Nanobody replacements against a Weissella PemK/MazF toxin

The target is a type II toxin-antitoxin system PemK/MazF family toxin from Weissella.

Target sequence: MNSDYVPEKGDIVLVDFSPSRGEEIAKRRPAVVLSTPGYYLTSGLVIVVPITHATNNRLRDTFIPFETDADVDGLINPFQVRSMSVKGRHIAYAGGQVDENTLNQVFQFLDFALDR

Starting nanobody, numbered sequentially along the chain: QVQLQESGGGLVMTGGSLRLSCAVSGRSFSDYDFAWFRQAPGKEREFVSGMEADEWWTYSADSVKDRFTISRDKTKNTVYLQMNSLKPEDTAVYYCAAAVDDPDTSISNIGNYDYWGQGTQVTVSS

Computed backbone of the complex, before any changes:
Amino acid sequence: MNSDYVPEKGDIVLVDFSPSRGEEIAKRRPAVVLSTPGYYLTSGLVIVVPITHATNNRLRDTFIPFETDADVDGLINPFQVRSMSVKGRHIAYAGGQVDENTLNQVFQFLDFALDR
Amino acid sequence: QVQLQESGGGLVMTGGSLRLSCAVSGRSFSDYDFAWFRQAPGKEREFVSGMEADEWWTYSADSVKDRFTISRDKTKNTVYLQMNSLKPEDTAVYYCAAAVDDPDTSISNIGNYDYWGQGTQVTVSS
Repeated sequence: MNSDYVPEKGDIVLVDFSPSRGEEIAKRRPAVVLSTPGYYLTSGLVIVVPITHATNNRLRDTFIPFETDADVDGLINPFQVRSMSVKGRHIAYAGGQVDENTLNQVFQFLDFALDR
Repeated sequence: QVQLQESGGGLVMTGGSLRLSCAVSGRSFSDYDFAWFRQAPGKEREFVSGMEADEWWTYSADSVKDRFTISRDKTKNTVYLQMNSLKPEDTAVYYCAAAVDDPDTSISNIGNYDYWGQGTQVTVSS
């Protein structure tokens, strides 16, 4: 039915950010998983924040640096948090995770954004 | 807010190569997706190759995938299309296009591009 990959908090994944439609070509980018395995098993969805190489973004100083064993670099853009279908966006594990401190920084950003 | 000017077109023999350039003016070079489209006589303008602002990947239509390569030079604010192994079917006006980066849009959809150059003619003879 679905792939046997179950996303876990901190996983780095590759995501098709636009739906595939006919011969249109979707942009495919890395992202960090914020949601739990249970969220995915219940809904088929994952909550992610994208990783970006944008060097001249005016908000770049607020993006979050990270370390990982995956072959992925860049900065986490916490402004662009998304809930996405794992199957519909062809989400695949990229072979590594971000550390707990990085994950906590993303959650702290979301706490401030949501007034928690 | 960005202006695009293509150059490098011309007449070339089948099997030859050309390199198209797209000079980009404005302060926003790093914020844009860029793509090349082409329009042959009597046909609709079609996607050739594109690259997103985030520079993760480049993308190409199947018909040119192993022959054409898009690239950019940030120091010169220029986008390139290297065209190898040219065929008569590649004869067209080639257009450079730009759109503000939006991860939710397709790189290949012509309707996503707001800024266009005037085009450069490529003619491939037998």

All structures and binding effects here are computed, not measured, and may be mistaken.

The predicted binding call for D33G/D54R/D102G/S108K is a loss. In the parent sequence, Asp33 and Asp54 form salt bridges with target Lys27 and Arg29, respectively. The candidate has no reliable pose, but removing three acids and adding two bases plausibly turns attraction to this basic patch into repulsion.

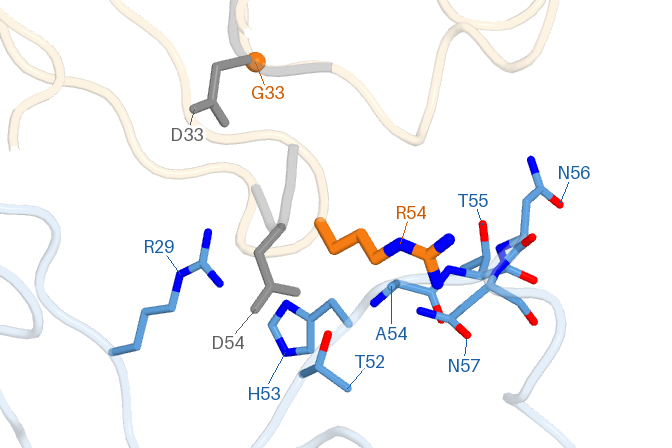
D54R and D33G overlaid on the parent pose near target Arg29, Thr52 and His53, with old side chains gray, new ones orange and target residues blue. In every panel, a dashed line is a polar contact in that particular model; the text goes by what most predictions agree on, which may be fewer bonds.

The modelled outcome of S30V/Y59N/I107L is a loss of binding. Binder Tyr59 and Ile107 both rest against target Ile25 and Lys27, while Ser30 only grazes target Asn56. The new contacts are uncertain, though asparagine may be too short to replace the ring, and leucine branches differently from isoleucine.

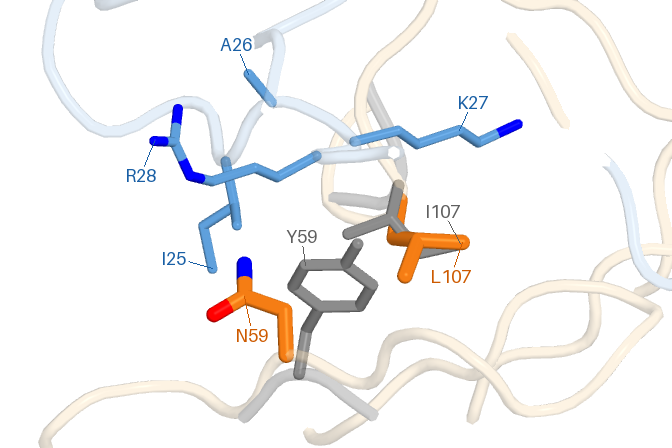
Y59N and I107L overlaid on the parent pose beside target Ile25, Lys27 and Arg28.

With D33G/E52Q/D54Q/D104N, the binder's hold is predicted to loosen. Each replaced acid makes a salt bridge to target Lys27, Arg29 or Arg82, and the candidate cannot be placed confidently. The amides can still hydrogen bond, so lost charge is a likely cause.

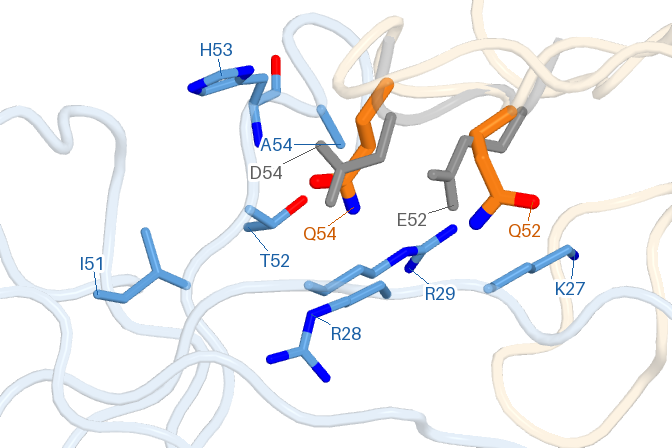
D54Q and E52Q set on the parent pose near target Lys27, Arg29 and His53.

Model output for D54N/S108F is impaired binding. Besides its salt bridge, binder Asp54 hydrogen bonds to target Thr52 and the backbone of His53 and Ala54. Binder Ser108 bonds to the backbone of target Ile25. No dependable pose emerges; either neutralizing the acid or trading the hydroxyl for a bulky ring could be responsible.

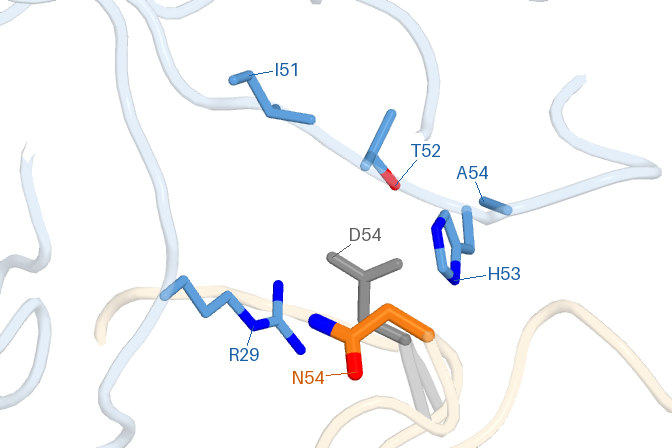
D54N with target Arg29, Thr52, His53 and Ala54.

For Y59F/D102E/S108Y/N109S, the computed call is a loss. Binder Tyr59 hydrogen bonds to the backbone of target Arg28, and binder Asn109 to target Glu24. The candidate's placement is unresolved, but phenylalanine lacks the hydroxyl, serine has less reach, and tyrosine at 108 may crowd target Ile25.

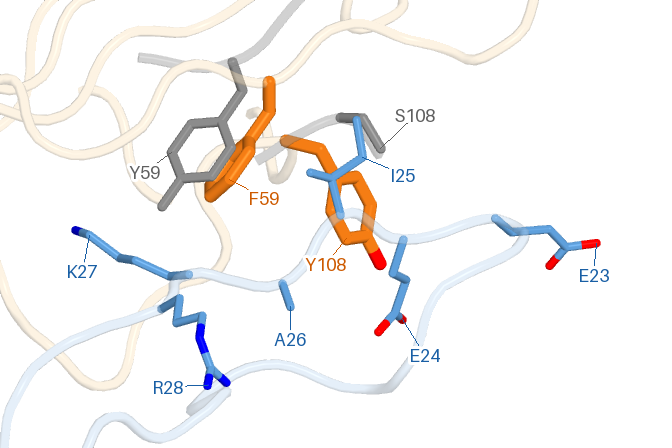
Y59F and S108Y beside target Glu24, Ile25 and Arg28.

The expected outcome of D54L/P103R is weaker binding. Leucine cannot supply the polar bonds of binder Asp54, and arginine brings positive charge where Pro103 lies against target Phe17. Without a trustworthy pose, both explanations remain inferences.

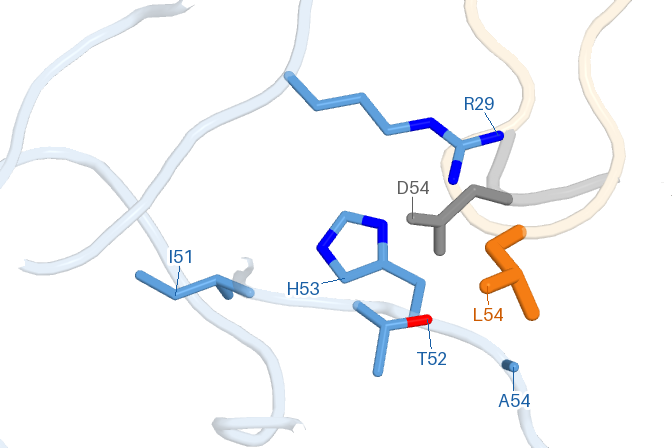
D54L superimposed on the parent pose near target Arg29, Thr52 and His53.

Changing to Y59R/T105S/S106Y gives a looser predicted hold. The candidate, which has no settled pose, gives up the Tyr59 ring and the small Ser106, which touches target Glu24 and bonds to the Ile25 backbone. These seem likelier causes than replacing binder Thr105, whose contact is marginal. The starting nanobody remains the parent sequence.

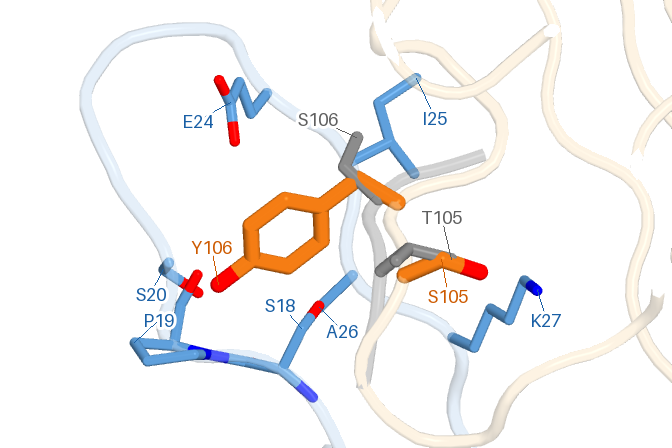
S106Y and T105S overlaid on the parent pose near target Ser18, Glu24 and Ile25.

Model output for S28T/D102N/P103I is improved binding. Where Pro103 touches only target Phe17, Ile103 also reaches target Arg29 and Pro50. Binder Asn102 keeps the backbone hydrogen bond to target Lys27, and position 28 makes no lasting contact either way. Fuller hydrophobic packing is a plausible reason, although no replacement is isolated. This candidate becomes the parent sequence.

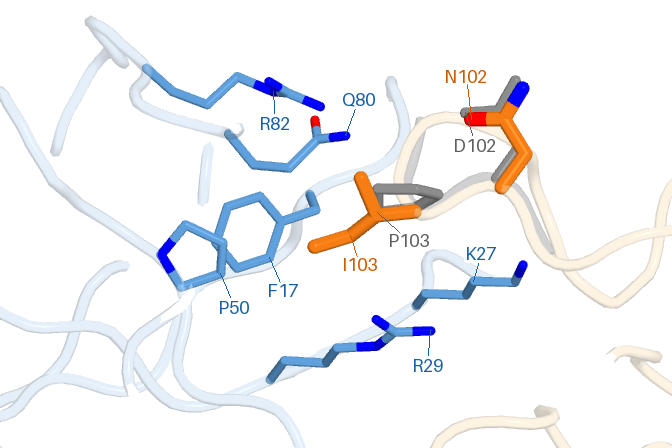
P103I and D102N with target Phe17, Lys27, Arg29 and Pro50.

The predicted call for E52D/S106P is a gain. The shorter Asp52 keeps the salt bridge to target Arg29 but no longer leans on Lys27. Pro106 gives up the hydrogen bond to target Ile25 and sits against Ser18 as well as Glu24, perhaps also stiffening the binder's CDR3 loop.

Elsewhere, binder Asp54 gains a backbone hydrogen bond to target His53, and binder Trp57 meets target Leu14. Binder Trp56 loses its bond to the target Ile51 backbone, and Asn109 its packing against target Glu24. Both replacements carry forward.

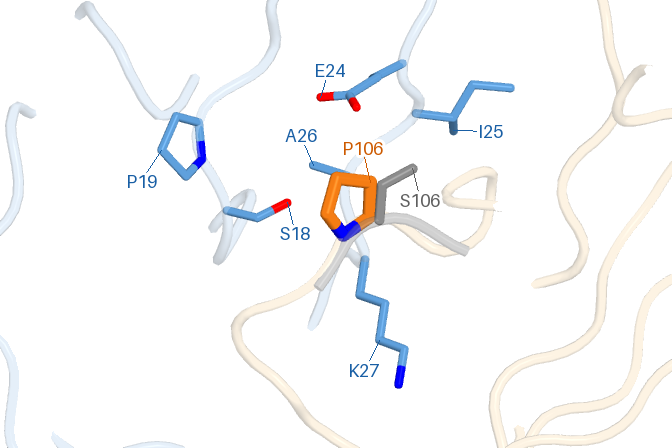
S106P beside target Ser18, Glu24 and Ile25.

The computed outcome of S30N/T105V/N112S is no real change in binding. Asn30 loses the hydrogen bond that Ser30 now makes to target Asn56, while binder Val105 and Ile103 gain backbone bonds to target Ser18. Binder position 112 has no steady contact. The effects may cancel, and the parent sequence stays.

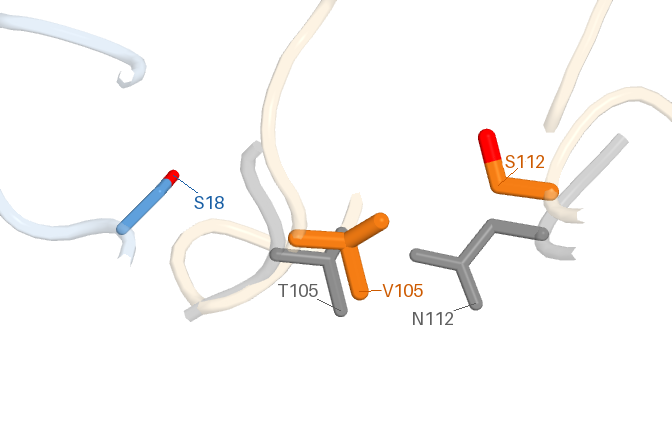
T105V and N112S, with target Ser18.

With P106I/I107R, the modelled hold is far looser. Binder Ile107 pairs backbone to backbone with target Ile25 and nestles against Ile25 and Lys27. No convincing pose is found. Arginine may be repelled by that lysine, and removing the proline may relax the loop. Neither replacement is kept.

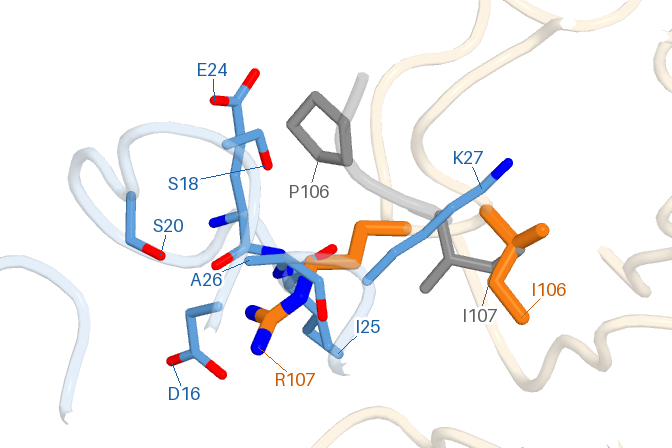
I107R and P106I set on the parent pose near target Ser18, Glu24, Ile25 and Lys27.

Model output for S30N/A53G/W57R/T105V is greatly improved binding. Binder Asn30 only brushes target Thr55 and Asn56, but its neighbour Asp31 now packs against target Ala54 and hydrogen bonds to Thr55. Binder Gly53 has no stable contact, and Val105 scarcely meets the target. Arg57 loses the tryptophan's packing against target Leu14 and Arg28 and its bond to the Arg28 backbone, and puts like charges close together.

The contacts at the replaced positions do not explain so large a gain. Since S30N/T105V also appears in a neutral candidate, A53G or W57R may be involved, possibly through glycine letting the loops settle differently. All four enter the parent sequence.

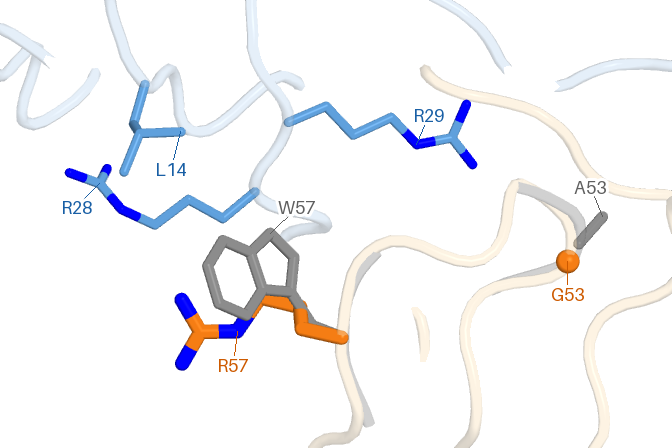
W57R and A53G with target Leu14, Arg28 and Arg29.

The predicted call for D52E/N102D/V105T is a large loss. All three restore starting residues, yet the contacts change little: Glu52 still pairs with target Arg29, and Asp102 still bonds to target Lys27. Binder Glu55 loses a backbone bond to target His53, and binder Trp56 trades target Thr52 for Asp73. The longer acid may displace the CDR2 loop, but the size of the loss is unexplained. The parent sequence is retained.

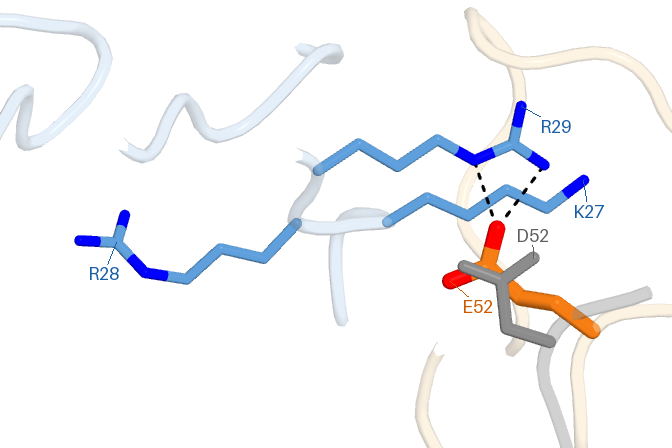
D52E beside target Lys27, Arg28 and Arg29.

The modelled outcome of Y59F/D104Y/I107V is a severe loss of binding. The candidate removes the binder's Tyr59 hydroxyl, the acid that pairs with target Arg82, and a methyl group from the side chain lying against target Ile25 and Lys27. Its pose is uncertain, the causes cannot be separated, and it is dropped.

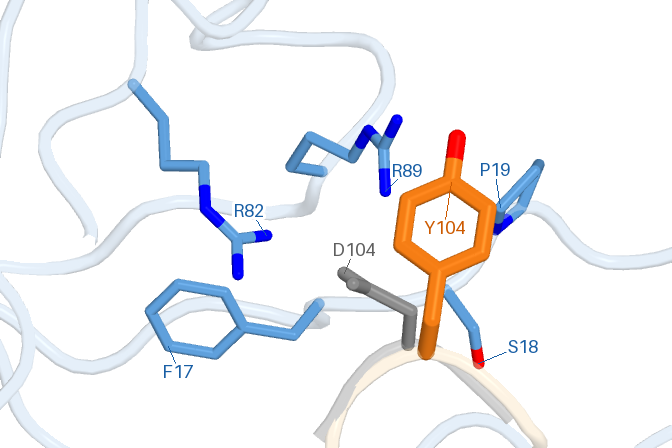
D104Y overlaid on the parent pose near target Phe17, Arg82 and Arg89.

Changing to D101Y/I103D/D104I gives a much looser predicted hold. Binder Asp101 forms salt bridges with target Lys27 and Arg29, and Asp104 with target Arg82, while Ile103 supplies nonpolar packing. Inverting this pattern probably strands a charge against target Phe17 and Pro50 and deprives the bases of partners, though no reliable pose confirms it.

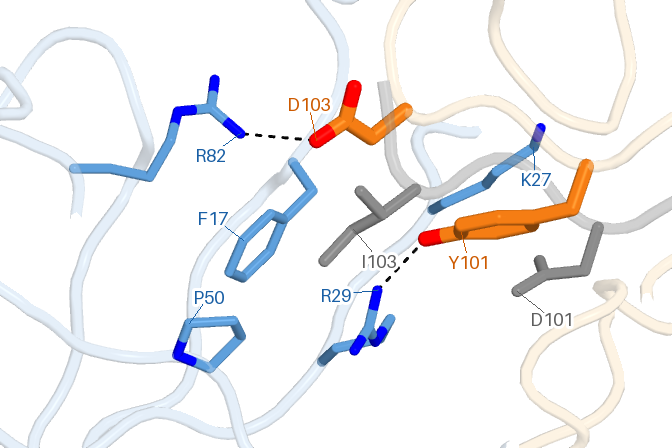
I103D and D101Y with target Phe17, Lys27, Arg29, Pro50 and Arg82.

The best design carries S28T/S30N/E52D/A53G/W57R/D102N/P103I/T105V/S106P. It has a confidently modelled interface and is predicted to bind far better than the start.

Final sequence: QVQLQESGGGLVMTGGSLRLSCAVSGRTFNDYDFAWFRQAPGKEREFVSGMDGDEWRTYSADSVKDRFTISRDKTKNTVYLQMNSLKPEDTAVYYCAAAVDNIDVPISNIGNYDYWGQGTQVTVSS

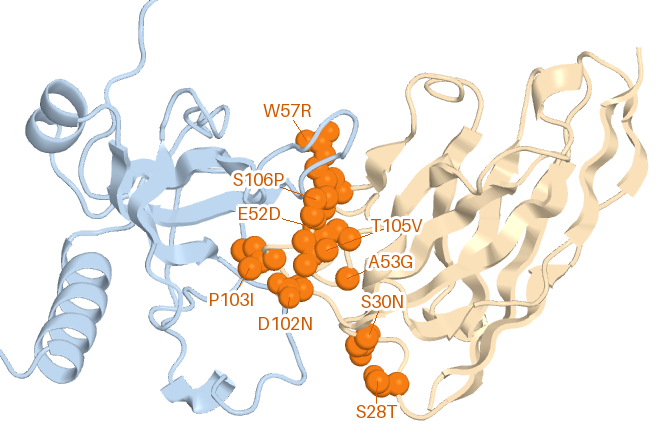
The whole final complex, with the target pale blue, the binder pale orange and side chains that differ from the start as orange spheres.

The predictions favor a binder that meets target Lys27, Arg29 and Arg82 with aspartates at 33, 52, 54, 101 and 104. Binder Asp54 and Asp31 also hydrogen bond along the target loop from Thr52 to Asn56. Around these charges, the favored packing puts binder Ile103 against target Phe17 and Pro50, Trp56 against target Pro30, His53 and Val72, and binder Phe47, Tyr59 and Ile107 around target Ile25. Binder Gly53, Asn102 and Pro106 belong to favored combinations, without individual proof.

The predictions argue against removing the salt-bridging acids, putting charge at binder 103 or 107, replacing Tyr59, or placing bulky side chains at 106 or 108, though each warning rests on grouped replacements. Where a charge sits appears to matter more than net charge: the best design drops Asp102 and accepts Arg57 while keeping an acid at every salt bridge.